User: The target is the UPF0225 protein CF8_3147 from Actinomycetes. Where does this 63-residue minibinder sit on it?

Target: MFTRDCPCGSASTYDSCCGPLHRGTALATTPEQLMRSRFAAYAVGETDYVFRTWHPRTRPDDLAPEPGLTWTRLEVLDATGDEVEFVAHYDSPSGVGSLHERSVFAQRGGRWVYVGVAPQSGERSVRQ

Starting binder: QKKNRVKYEFSIIVEIDGEYRLFFVYVDEDGQYLVFINGMVVLKDEKVLKKVIRESKKKLASQ

This is the structural model for those sequences.
Amino acid sequence: MFTRDCPCGSASTYDSCCGPLHRGTALATTPEQLMRSRFAAYAVGETDYVFRTWHPRTRPDDLAPEPGLTWTRLEVLDATGDEVEFVAHYDSPSGVGSLHERSVFAQRGGRWVYVGVAPQSGERSVRQ
Amino acid sequence: QKKNRVKYEFSIIVEIDGEYRLFFVYVDEDGQYLVFINGMVVLKDEKVLKKVIRESKKKLASQ
């Protein structure tokens, strides 16, 4: 947890980067900004922000944080069109790990929201 | 000291209530599972989690 630096990896402070978005005084203007702000929300425990920025048709029923899991670093690999590909790093009781996902975003009522995993995204050594 | 890291990591598609859903599965060196659904959400639904773990064990056993 980086209480001064924004967890999203922008090199700005939390209060000047994702804080305004979490507090509702600003809106994300791109899919990448939304992805970074959602990662920061997971990292600092802003669960309401995660809920408010999720497309209602795809949003899970339970967004409670997982005890013992800490999101530590975000790498944005690609941000093209309405998709963002990233690797999210975490510490957990079982050790360190990472989640690789290509996410799809959409606009609803002038706001960017997270929709879900792109059809070809997020795979990590998957064999069907 | 931290435990060793993930031993297996993979995605798996599992049918839940007539729909195929994608899960991200991580298994540590002690055999403990951590399962994510899209959007960095840890899967907590007990019935679904048991099914995903069962299917994951089948996949790993076929190695």

Reply: It covers a largely hydrophobic site formed by the target's helix residues F39 and Y42 and strand residues W71, F86, A88, Y90 and L99, with loops around the edge. Everything said here about binding, structures and outcomes alike, comes from computational prediction rather than measurement. Each round is compared with the parent, the best design so far.

User: Say what Y26H/K59Y does to the interaction with the target.

Reply: It is predicted to tighten the interaction greatly, and this variant becomes the parent. On the binder's second strand, Y26 lies against target S98 and L99 and hydrogen-bonds to the S98 backbone; H26 instead meets target Y90 and hydrogen-bonds to it. In the binder's helix, K59 has no lasting contact, while Y59 grazes target V126 and Q128. The histidine pairing may matter more, but neither mutation is tested alone.

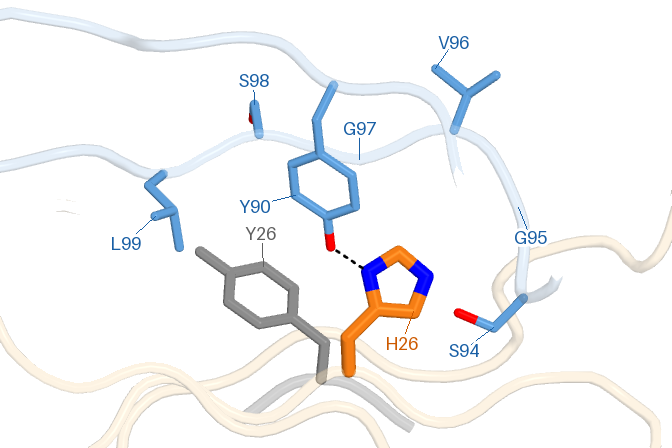
Y26H near target Y90, S98 and L99, with the old side chain gray, the new one orange and target residues blue. Each close-up shows one of several predicted models, with close polar atoms joined by dashes; only those that persist from model to model count as bonds in the text.

User: Verdict on M40K?

Reply: Strongly detrimental, by prediction. Binder M40 reaches from a loop in among target F39, Y42, W71, F86 and A88. With lysine, the binder cannot be placed reliably, probably because burying a charge in that hydrophobic pocket is costly.

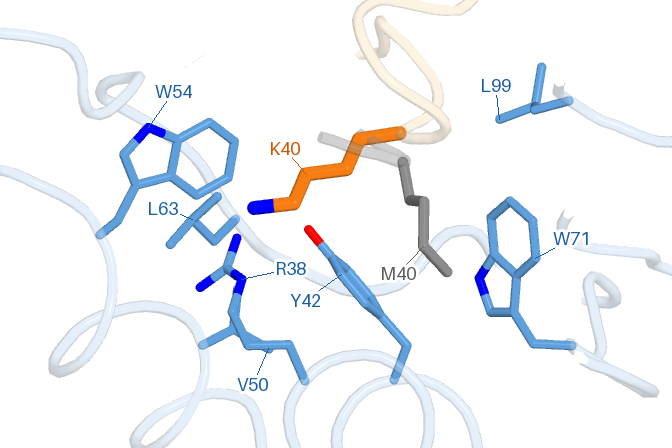
M40K, laid onto the parent's pose, near target Y42, W54 and W71.

User: Is L34N/F36W predicted to be the better binder here?

Reply: No, predicted far worse. On the binder's third strand, L34 rests on target Y90, and F36 on target L69, W71, Y90 and L99. The variant has no dependable pose. Asparagine removes hydrophobic surface and tryptophan may be too bulky; either could be responsible.

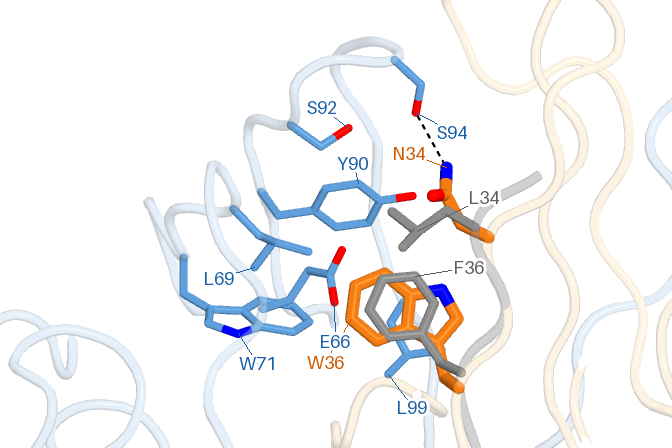
L34N/F36W near target L69, W71, Y90 and L99.

User: Does V42N bind the target less well than the parent?

Reply: Yes, much less well in the prediction. Binder loop residue V42 leans against target E66, and with asparagine the binding mode becomes uncertain. That contact hardly explains so large a loss, though valine may also help shape the loop.

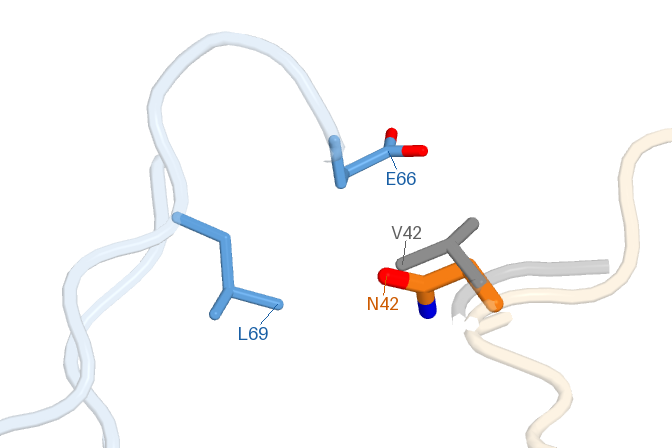
V42N beside target E66 and L69.

User: What does E9P/L22M do to the interaction?

Reply: It loosens the modelled interaction. Binder E9 only brushes target S98, and P9 loses that touch. At binder position 22, neither side chain holds a contact in this comparison. The contacts explain little, but proline, lacking a backbone NH, may disturb the first strand.

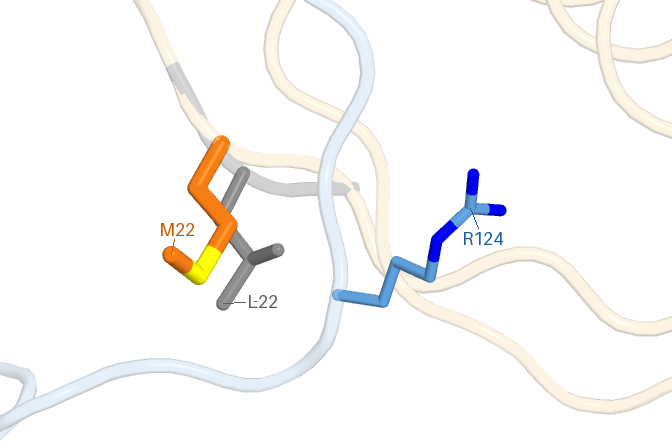
L22M near target R124.

User: Verdict on F36V?

Reply: Predicted to be highly detrimental. Binder F36 spans target L69, W71, Y90 and L99, whereas valine reaches only L99. Being hydrophobic seems insufficient here without the ring's breadth.

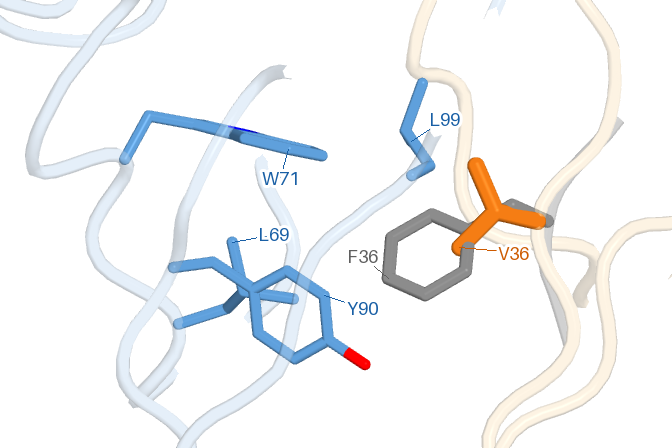
F36V with target L69, W71, Y90 and L99.

User: Is M40N/K44R expected to bind better?

Reply: No, it is expected to bind worse. Binder N40 keeps target Y42 and W71 but loses F39, F86 and A88, as might be expected of a shorter, polar side chain. Farther along the binder, R44 trades lysine's hydrogen bonds to the backbone of target A64 and P65 for a salt bridge with D62. Both changes could contribute.

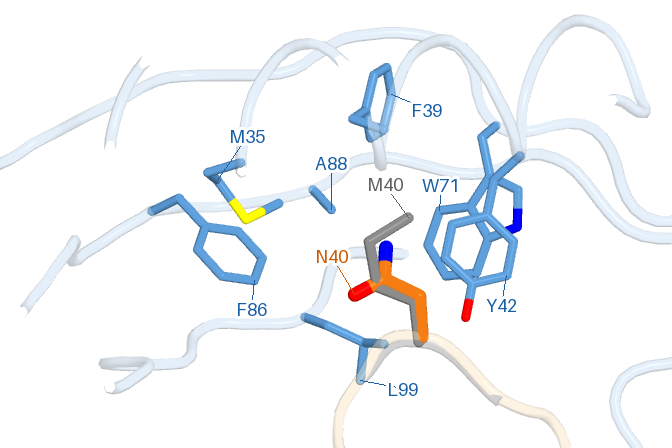
M40N among target F39, Y42, W71, F86 and A88.

User: Does E9F/D28R bind less well than the parent?

Reply: No, it is predicted to bind about as well, so the parent stays. Binder F9 loses the faint touch on target S98. On the second strand, D28 rests against target S94, while R28 lies along Y90, S94 and G95 and hydrogen-bonds to Y90, S92, S94 and the backbone of G95 and V96. Binder L22 also meets target V117. These extra contacts bring no net gain, for reasons that are unclear.

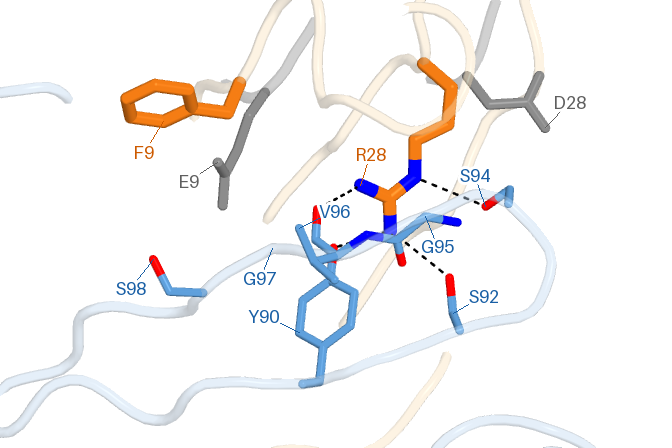
E9F/D28R near target Y90, S92, S94 and S98.

User: Say what N4A does to the interaction.

Reply: Nothing notable; the predicted interaction holds. Binder loop residue N4 skims target S94 and G95, and alanine skims those and V96. This side chain appears to contribute little in this parent.

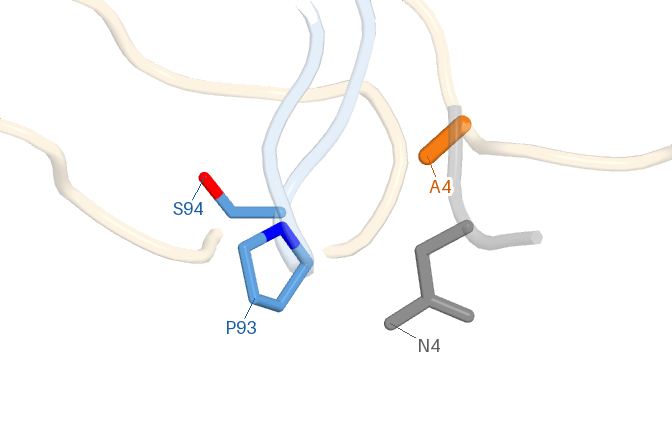
N4A beside target P93 and S94.

User: Verdict on D28T/M40I?

Reply: Very detrimental, as computed. Binder T28 keeps the contact with target S94, and I40 stays in the pocket, exchanging target A88 for L99. Binder Q32 and L34 gain contact with target S94, and binder V41 with target Y42, but binder N38 loses its hydrogen bond to target Y114. Branched isoleucine may seat the loop differently from flexible methionine, although threonine could share the blame.

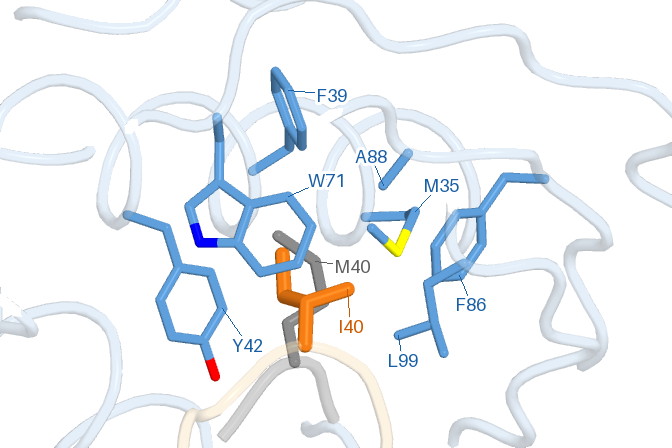
M40I among target F39, Y42, W71, A88 and L99.

User: Is K44I predicted to be the better binder?

Reply: No, predicted worse. Isoleucine cannot make lysine's hydrogen bonds to the backbone of target A64 and P65, and only grazes A64 and E66. The bond from binder N38 to target Y114 also goes. Binder K3, R5 and L22 gain contacts with target V96, S94 and V117 respectively, apparently too little to compensate.

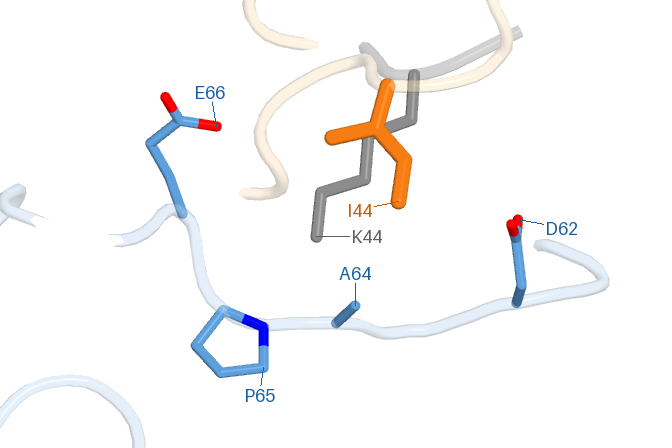
K44I beside target A64, P65 and E66.

User: Does F24D/M40V bind less well than the parent?

Reply: Yes, far less well by prediction. Binder F24, on the second strand, covers target L99, and M40 fills the pocket; the variant finds no convincing placement. Aspartate puts a charge against a hydrophobic surface and valine is probably too short, but their effects cannot be separated.

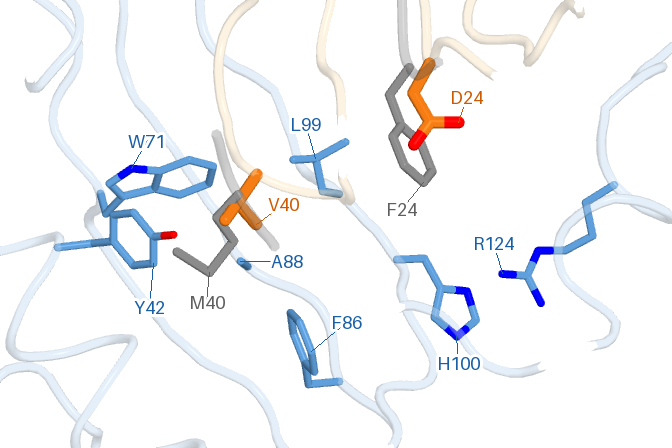
F24D/M40V near target Y42, W71, F86 and L99.

User: What does G39I do to the interaction?

Reply: It sharply loosens the predicted interaction. The backbone of binder G39 hydrogen-bonds to target Y42, E101 and Y114, and with isoleucine no reliable pose emerges. Glycine probably permits a close approach, or a loop shape, that a branched side chain prevents.

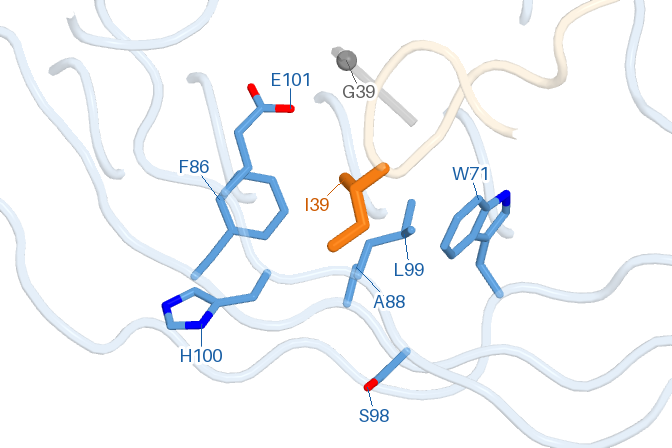
G39I, laid onto the parent's pose, near target F86, L99 and E101.

User: Verdict on Y20D?

Reply: Beneficial in the prediction, and it is carried into the parent. On the binder's second strand, Y20 has no stable partner, whereas aspartate forms a salt bridge with target R127. Binder S11 also gains contact with target S125, and binder L22 with target V117. The charge pair may help hold the target's C-terminal tail against the binder.

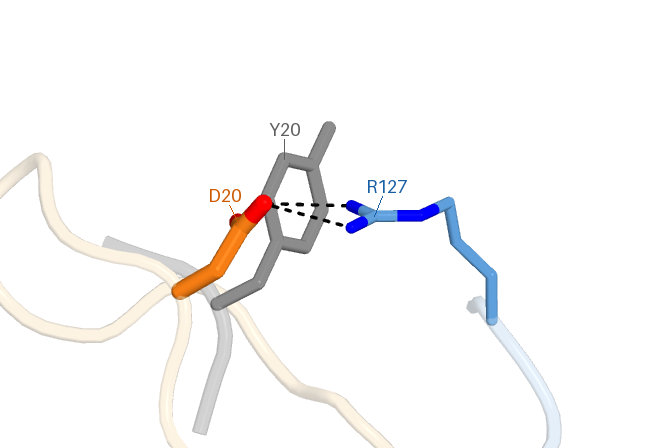
Y20D beside target R127.

User: Is E55Y/Y59F predicted to bind better?

Reply: No, predicted comparable, so neither mutation is kept. In the binder's helix, E55 touches target Q128 and Y55 does not. Binder Y59 lies against target V126 and Q128, while F59 only brushes Q128. These helix contacts seem to count for little.

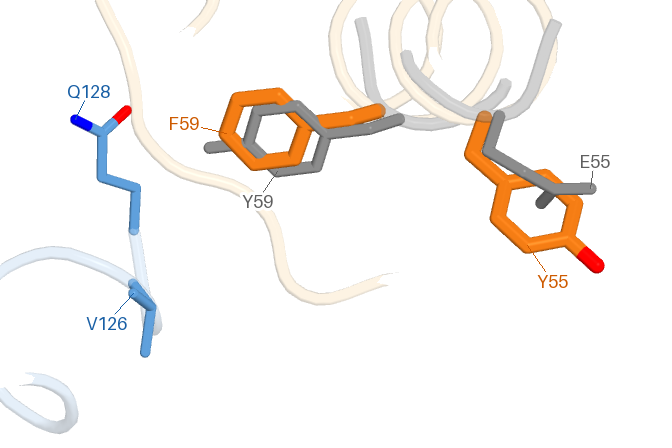
E55Y/Y59F near target V126 and Q128.

User: Does D28F bind less well than the parent?

Reply: No, it is predicted to bind better and becomes the parent. Binder D28 meets only target S94, while the phenyl ring covers Y90, S94 and G95. Binder N4 and Q32 gain hydrogen bonds to target S94, and binder F24 reaches target V117. The ring plausibly extends the hydrophobic cover around Y90. Arginine reaches the same area without benefit, though it is charged and comes paired with E9F.

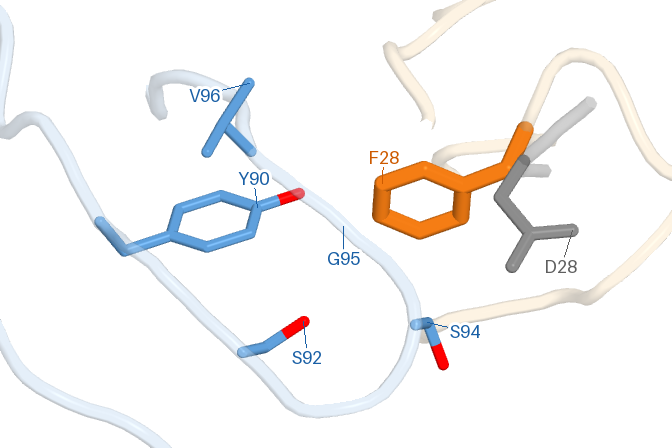
D28F near target Y90, S94 and G95.

User: Say what F36S does to the interaction.

Reply: It is predicted to loosen it severely. Small, polar serine replaces the ring that lies across target L69, W71, Y90 and L99, and the binder's position becomes uncertain. As with valine, lost packing is the likely cause.

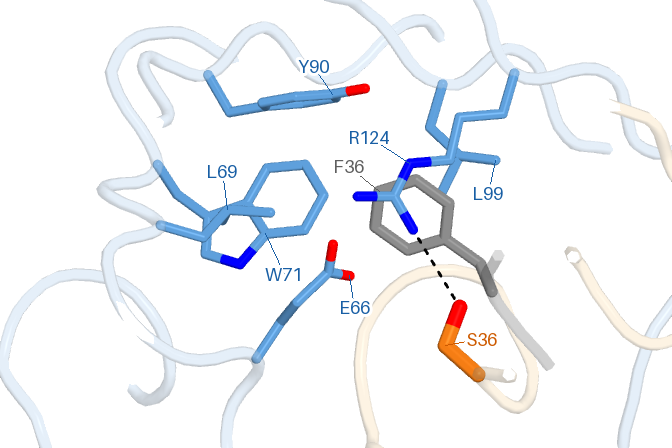
F36S with target L69, W71, Y90 and L99.

User: Which design comes out best overall?

Reply: The one carrying Y20D/Y26H/D28F/K59Y. It is predicted to bind far better than the start, with a confidently modelled interface.

Its sequence: QKKNRVKYEFSIIVEIDGEDRLFFVHVFEDGQYLVFINGMVVLKDEKVLKKVIRESKKYLASQ

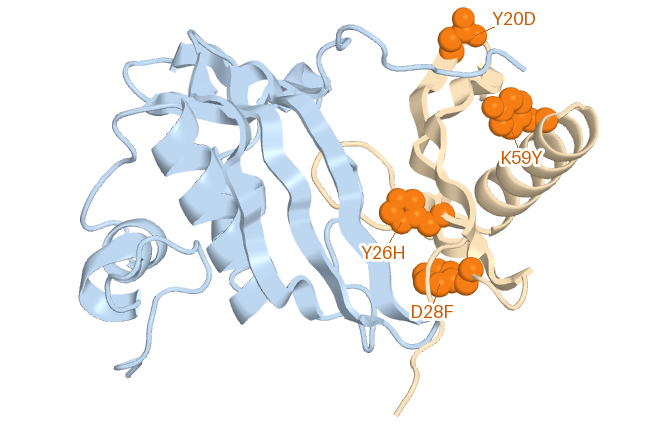
The whole complex, with the target pale blue, the binder pale orange and the side chains of Y20D/Y26H/D28F/K59Y as orange spheres.

User: What does this target want from a binder?

Reply: The predictions favor a hydrophobic center, with the binder's flexible M40 in the aromatic pocket, F36 across target L69, W71, Y90 and L99, and G39 leaving room for backbone hydrogen bonds. Nearby, they favor nonpolar V42 and a hydrogen-bond donor, K44, facing the target's backbone. Binder F24 and L34 also look useful, though each is changed only in a pair.

Around that center, they favor an aromatic ring at binder position 28 against target Y90, and an acid at 20 opposite target R127. Binder H26 and Y59 are favored together, with histidine hydrogen-bonding to target Y90.

They argue against charge at binder position 40, small side chains at 36, bulk at 39, asparagine at 42 and isoleucine at 44. Paired mutations also caution against short or branched residues at 40, tryptophan at 36 and proline in the first strand.